The target was the protein ROOT INITIATION DEFECTIVE 3 from Pentapetalae, possibly a single domain of it.

Target sequence: MEVVIASSPIDAGISCWDLHSGAEQLRYRSCASTPHGLTCVGQRFLASSQLRDSSSSSGSVLYWSWNKPQVEIKSFPAEPIKPLASNREGTYIIGGGLSGYIYFWEVASGMLLKKWHGHYRAVTCLVLSDDESLLISGAEDGSVRVWSLFMIFDDIRREEAKHLFEHSFNEHSLCVTNIVGGYGGCNAIIVSASEDRTCKVWSLSKGKLLRNIIFPSIIDAIALDPGEHVFYAGSRDGKIYIAALSAESYI

The site considered here combined strands, loops and a helical stretch, with both hydrophobic and charged side chains. The binder was a 120-residue nanobody, which at the outset could not be placed reliably on the target.

Starting design: QVQLQESGGGLVQPGGSLRLSCAASGSDFSDGIAGWYRQTPGNQRELVATILVQGPQIYADSLKGRFTISRENAENTVYLQMNSLKPEDTAIYYCKYQLPGKMGKLKHYWGQGTQVTVSS

Co-folded model of the target and the binder:
């Protein structure tokens, strides 16, 4: 069964609809997920970050089993968490904090395994590469950074490295609103969107900007075509734009 | 008192295989993450592989495919299977565990190391 899961930052629920029929299957009440604060945790859970929780001044992360409307697990991180990302198996979950720190938790134990300074402002986006070797993060200051999980887990080199990130892309002038990545791990491209009304295409292997595309309005959502020739940009003006990933000389 | 006992090191010819073991005692290690590091002369220790409680494995890119980390929680033991060994794999190999401590912090434990020498 294919489903669509959606949340509003201000209403009281997360709804799950059957993709084909459009029928609402389940509604998770008494929560309001932040943008990108909603992720599947393997086949077992849906997880959502809450910036505010009555049980803790630092918010919470709530977990539901797919067949149950009640929260199954509630965790209380050290600070409010915005974006969440999980691996395909659902064995770990990564969260971005308002302080700019990034947190890596193991799902089964609930233990915090790693914590590192990701950005100078709140983390707004988190995505794993297709091979799950890299984490890409975006922040309120427009920075986009690429992290090797291998380097994050190397406790010796991590303490002695000048910086932990593989790349730091600092071309966006305002909050990063979305990030998507292509296939190929460290050879992938990524596309970032920002309140600066641009989407930027980056090469992970070259560590540089490939393309800058300016839109009439802010882009909040990106979908990458499986063939990686185009991407789709959902705009605040209510339109979906289609843009090429390569230079415009032949479009 | 937590103790880590490495074994399985030794001298091997290029192309050979070794299986390192790290047995842990003094605590329940089933909720911890485990890993192997290695240290060559004149260099700092570097991560070889780590294994999380639920089984995800993280390897150095250069070693993926040749080395395999695994764990047996019933025995409180983590293993490193090393295949297709090369002279540059010569190092002291250390196991490491990270266990839940007070206030949600992980406590780090190191073994004493076991020598692996790859030479003809």
């Amino acid at each position: 069964m294919e489903v669509v899961i959606a949340s509003s930052p201000i209403d009281a629920g997360i709804s799950c609809w059957d993709l084909h029929s459009g029928a609402e299957q389940l509604r998770y009440r008494s929560c309001a997920s932040t943008p990108h604060g909603l992720t599947c945790v393997g086949q077992r859970f849906l997880a959502s970050s809450q910036l505010r929780d009555s049980s803790s001044s630092s918010g919470s992360v709530l977990y539901w089993s797919w067949n149950k409307p009640q929260v199954e697990i509630k965790s209380f991180p050290a600070e409010p968490i915005k974006p969440l990302a999980s691996n395909r198996e659902g064995t770990y979950i990564i969260g971005g904090g308002l302080s700019g720190y990034i947190y890596f938790w193991e799902v089964a134990s609930g233990m915090l395994l790693k914590k590192w300074h990701g950005h100078y402002r709140a983390v707004t986006c988190l995505v794993l590469s297709d091979d799950e070797s890299l984490l890409i993060s975006g922040a309120e200051d427009g920075s986009v950074r690429v992290w090797s999980l291998f380097m994050i887990f190397d406790d010796i080199r991590r303490e002695e490295a000048k910086h932990l990130f593989e790349h730091s892309f600092n071309e966006h002038s305002l909050c990063v609103t979305n990030i998507v990545g292509g296939y190929g791990g460290c050879n992938a491209i990524i596309v970032s969107a920002s309140e600066d009304r641009t989407c930027k295409v980056w090469s992970l292997s070259k560590g540089k900007l490939l393309r800058n595309i300016i839109f009439p309005s802010i882009i909040d959502a990106i979908a990458l075509d499986p063939g990686e020739h185009v991407f789709y940009a959902g705009s605040r003006d209510g339109k979906i734009y289609i843009a090429a990933l390569s230079a415009e000389s032949y479009i | 008192q937590v103790q880590l006992q490495e074994s399985g090191g030794g001298l091997v010819q290029p192309g050979g295989s070794l299986r390192l073991s790290c047995a842990a005692s003094g605590s329940d290690f089933s909720d911890g993450i485990a890993g192997w590091y290695r240290q060559t002369p004149g260099n700092q220790r570097e991560l070889v592989a780590t294994i999380l409680v639920q089984g995800p494995q993280i390897y150095a890119d250069s070693l993926k495919g040749r080395f395999t980390i695994s764990r047996e929680n019933a025995e409180n033991t983590v293993y490193l299977q090393m295949n297709s060994l090369k002279p540059e794999d010569t190092a002291i190999y250390y196991c490491k565990y990270q266990l839940p401590g007070k206030m949600g912090k992980l406590k780090h434990y190191w073994g004493q190391g076991t020598q692996v020498t790859v030479s003809s």

Residues were numbered sequentially along each chain, not by an antibody scheme. Nothing was measured: all structures and outcomes were computed predictions.

## Round 1

Changing K to N at position 96 and Q to T at position 98, both in CDR3, was predicted to worsen recognition of the target. Neither version had a dependable pose, so contacts could not explain the decline. The starting design was retained.

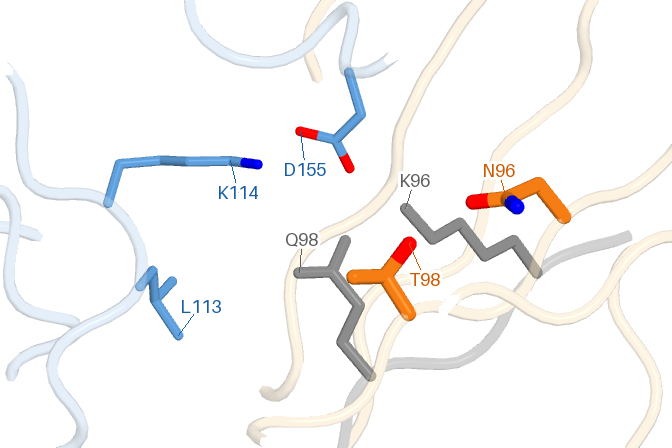
The binder's K to N at position 96 and Q to T at position 98 near target L113, K114 and D155, with old side chains gray, new ones orange and target residues blue. The close-ups each come from a single predicted structure, whose polar contacts are dashed; only those that persist from model to model count as bonds in the text.

## Round 2

When we introduced Y to F at position 59 (CDR2) and G to D at position 104 (CDR3), predicted binding held about steady. Removing a hydroxyl and adding a charge left the pose unresolved, and neither substitution was kept.

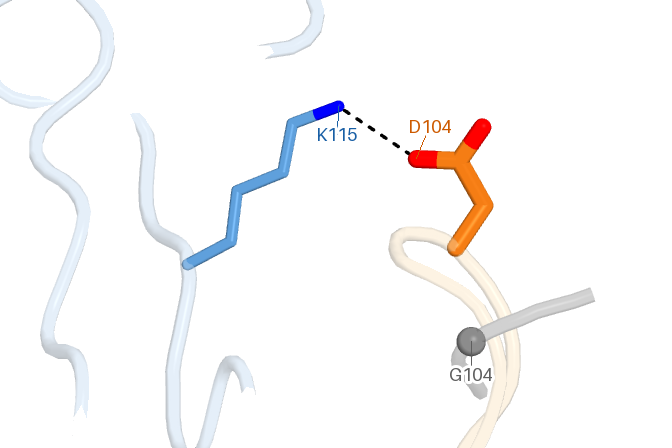
G to D at binder position 104 near target K115, with the old binder laid onto the new pose.

## Round 3

With P to V applied at position 56 in CDR2, modelled binding was enhanced. A credible pose emerged, with V56 against the target's loop residue T91 and strand residue Y92. Valine may have suited their methyl group and ring, or losing proline may have freed the backbone. This became the best design so far.

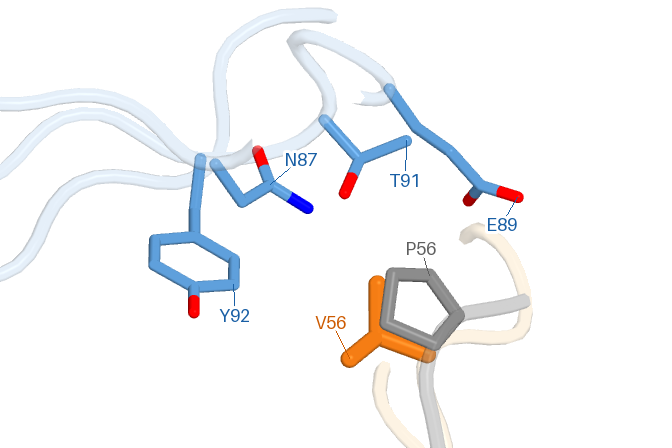
P to V at binder position 56, with target N87, E89, T91 and Y92.

## Round 4

Making T to S at position 50 and L to F at position 52, both in CDR2, was expected to impair recognition. T50 had grazed the target's F153, while L52 had nestled against its F104, L113 and F153. The pose now became uncertain. A ring may have crowded that hydrophobic patch, though the lost threonine methyl could also have mattered. Both were discarded.

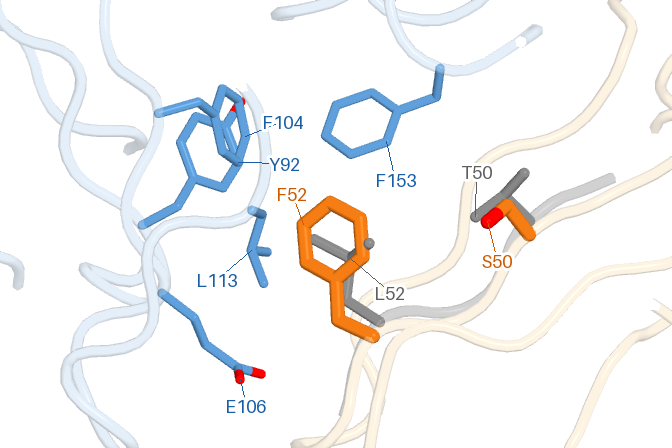
T to S at binder position 50 and L to F at position 52, with target F104, L113 and F153.

## Round 5

Introducing I to V at position 58 in CDR2 gave much looser predicted binding. I58 had rested on the target's helical F150 and F153; with valine, the binder had no reliable placement. The shorter side chain probably covered too little of those rings. Isoleucine stayed.

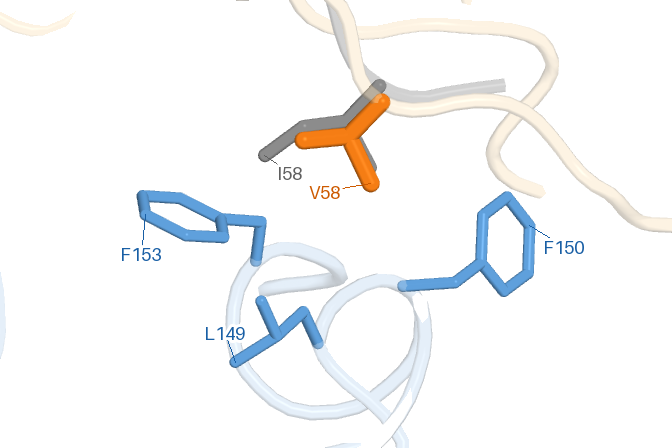
I to V at binder position 58, with target L149, F150 and F153.

## Round 6

With L to R at position 52 and Y to L at position 59, computed binding was reduced. L52's hydrophobic contacts and Y59's faint touch on target F150 gave way to an uncertain pose. A charge plausibly fitted poorly among the target's F104, L113 and F153, but the substitutions were not tested separately. Neither was kept.

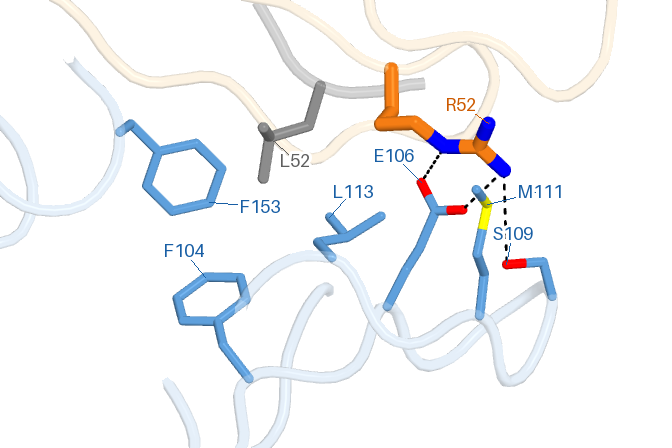
L to R at binder position 52, with target F104, E106, L113 and F153.

## Round 7

On making L to Y at position 52 alone, predicted recognition deteriorated sharply. The model no longer settled on a pose, and this time the loss could be assigned to position 52. Along with the F and R variants, this suggested that the space between target F104, L113 and F153 suited a compact aliphatic side chain. Leucine stayed.

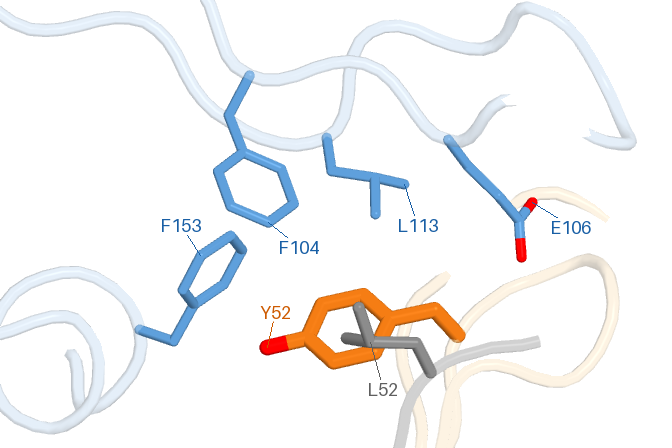
L to Y at binder position 52, with target F104, E106, L113 and F153.

## Round 8

When we introduced I to L at position 58, the model indicated tighter binding. Leucine met the same target residues, F150 and F153, so new partners did not explain the gain. Branching farther from the backbone may have fitted the rings better. This became the best design so far.

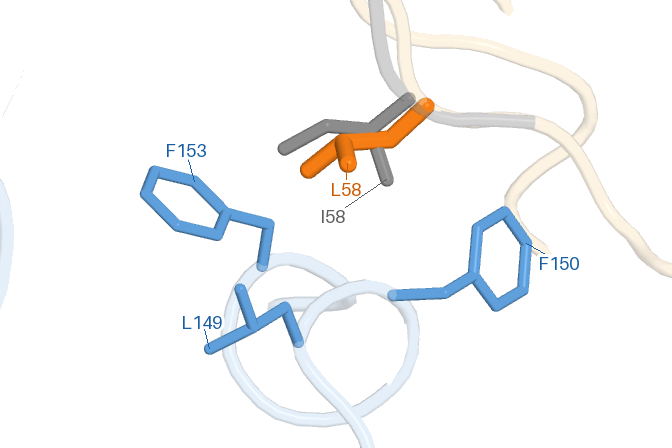
I to L at binder position 58, with target L149, F150 and F153.

## Round 9

With K to L applied at position 96, predicted binding was roughly maintained. K96's salt bridge to target D155 disappeared, as did the binder's Q98 hydrogen bond to it, and leucine found no lasting partner. Meanwhile, the binder's H108 gained a hydrogen bond to D155 and its L58 reached target L149, perhaps compensating. The substitution was not kept.

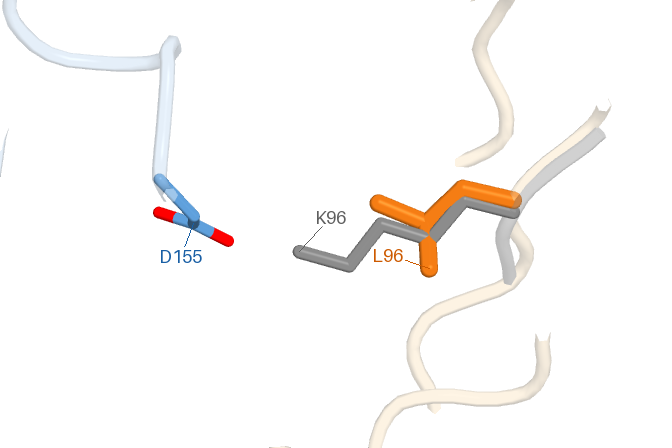
K to L at binder position 96, with target D155.

## Round 10

Changing L to F at position 58 was predicted to improve recognition. Phenylalanine kept target F150 and F153 and added L149. Broader hydrophobic coverage of the helix apparently outweighed the loss of the binder's Q98 hydrogen bond to target D155. This became the best design so far.

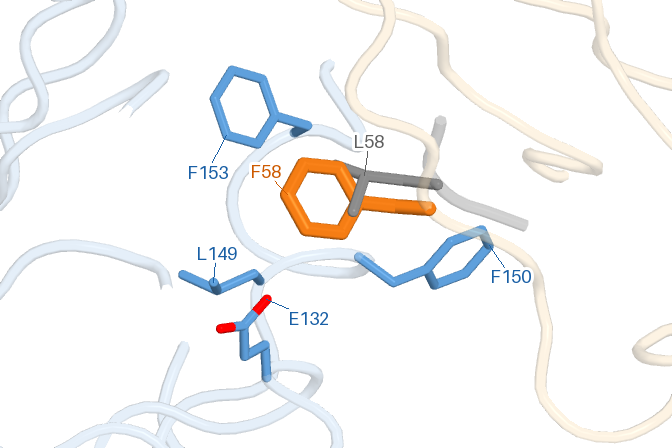
L to F at binder position 58, with target E132, L149, F150 and F153.

## Round 11

Introducing P to V at position 100 in CDR3 gave looser modelled binding. Proline had lain against target M111; valine also reached L113, but the binder's H108 lost contact with target D155. Proline's rigidity may have helped position the loop, and it was retained.

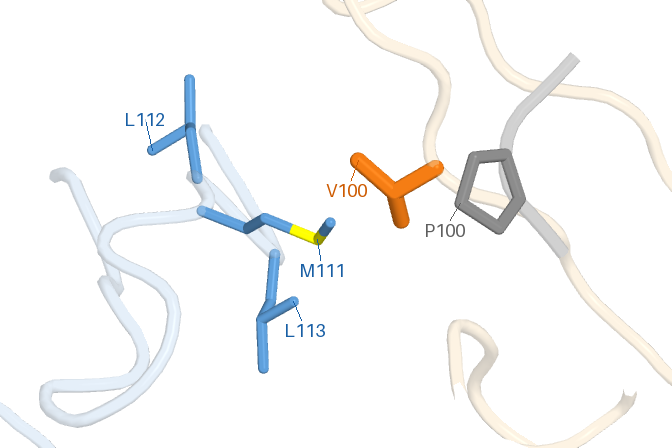
P to V at binder position 100, with target M111, L112 and L113.

## Round 12

With Q to N at position 54 in CDR2 and F to Y at position 58, expected binding was greatly reduced. Q54 had touched target E106 and A108, with a backbone hydrogen bond to E106, while F58 had covered the helix. Afterwards no dependable pose remained. Burying a hydroxyl against target L149, F150 and F153 could have been costly, but asparagine's share was unknown. Both were discarded.

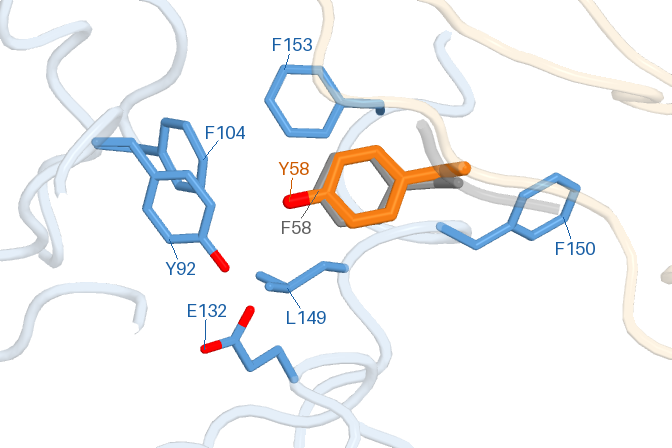
F to Y at binder position 58, with target E132, L149, F150 and F153.

## Round 13

Making V to I at position 53 (CDR2) and M to D at position 103 (CDR3) improved predicted recognition. Isoleucine leaned on target E106 as valine had, and position 103 had no persistent target contact either way. The binder's Q98 regained its hydrogen bond to target D155, which may have helped, though neither substitution could be credited alone. Both entered the best design so far.

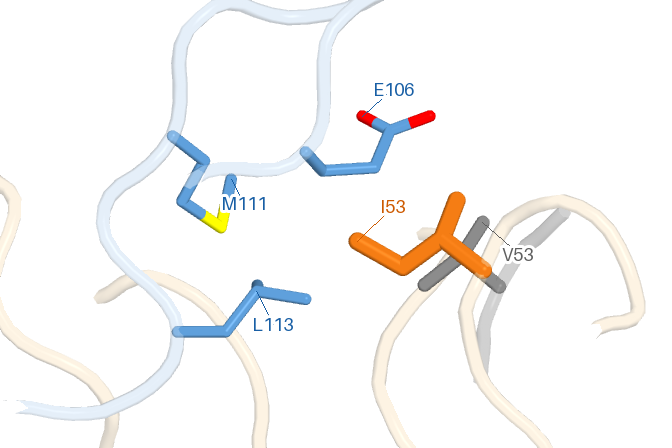
V to I at binder position 53, with target E106, M111 and L113.

## Round 14

When we introduced Q to A at position 54 and Y to M at position 59, computed binding tightened. Q54 had contacted target T91, E106 and A108 and hydrogen-bonded to E106; alanine kept only T91. Methionine brushed target F150 as lightly as tyrosine had. These contacts did not explain the gain. The pair joined the best design so far.

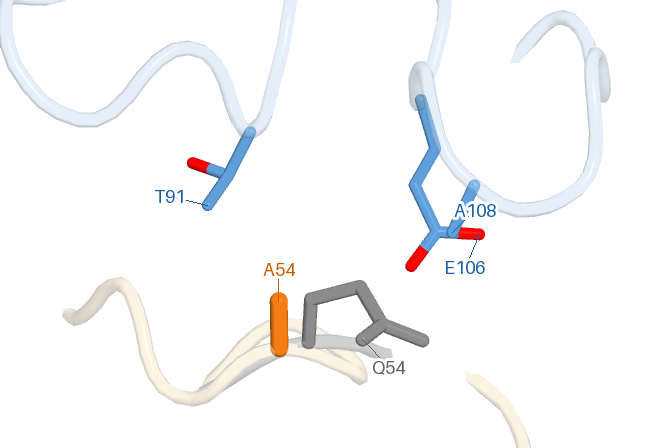
Q to A at binder position 54, with target T91, E106 and A108.

## Round 15

With I to V at position 53 and Q to F at position 98, predicted binding was reduced. Valine still touched target E106 and added a backbone hydrogen bond to it. Q98 had hydrogen-bonded to target K114 and D155, whereas phenylalanine only skimmed D155. Losing those polar links was a plausible cause, although the reversal at position 53 might have contributed. Neither was kept.

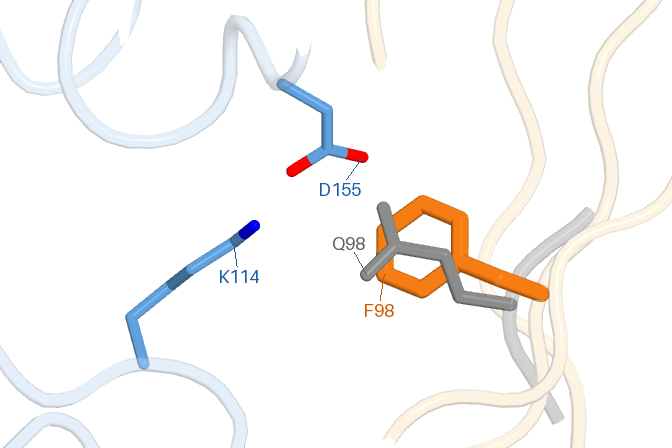
Q to F at binder position 98, with target K114 and D155.

## Final design

The best design overall came from round 14 and carried I53, A54, V56, F58, M59 and D103. It had a confidently modelled interface and was predicted to bind far better than the start.

Final sequence: QVQLQESGGGLVQPGGSLRLSCAASGSDFSDGIAGWYRQTPGNQRELVATILIAGVQFMADSLKGRFTISRENAENTVYLQMNSLKPEDTAIYYCKYQLPGKDGKLKHYWGQGTQVTVSS

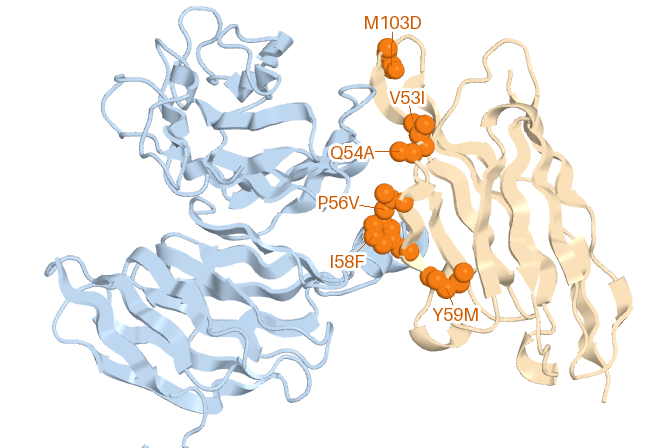
The final complex, with the target pale blue, the binder pale orange and side chains differing from the start as orange spheres.

## What the predictions favored

The predictions favored a hydrophobic CDR2: leucine at position 52 against target F104, L113 and F153, valine at 56 against Y92, and phenylalanine at 58 across L149, F150 and F153. The binder's I53 and A54 met target E106 and T91, but each was adopted only as part of a pair.

In CDR3, proline was preferred to valine at position 100, beside target M111. The binder's Q98 offered a polar side chain to target K114 and D155, while the salt bridge from its K96 appeared dispensable. Framework residues Y37, Q44 and W110 contacted target I156, and L47 and A60 contacted F150, though none was varied.

The clearest things to avoid were tyrosine at position 52 and valine at 58. Paired substitutions also cast doubt on phenylalanine or arginine at 52, tyrosine at 58 and phenylalanine at 98.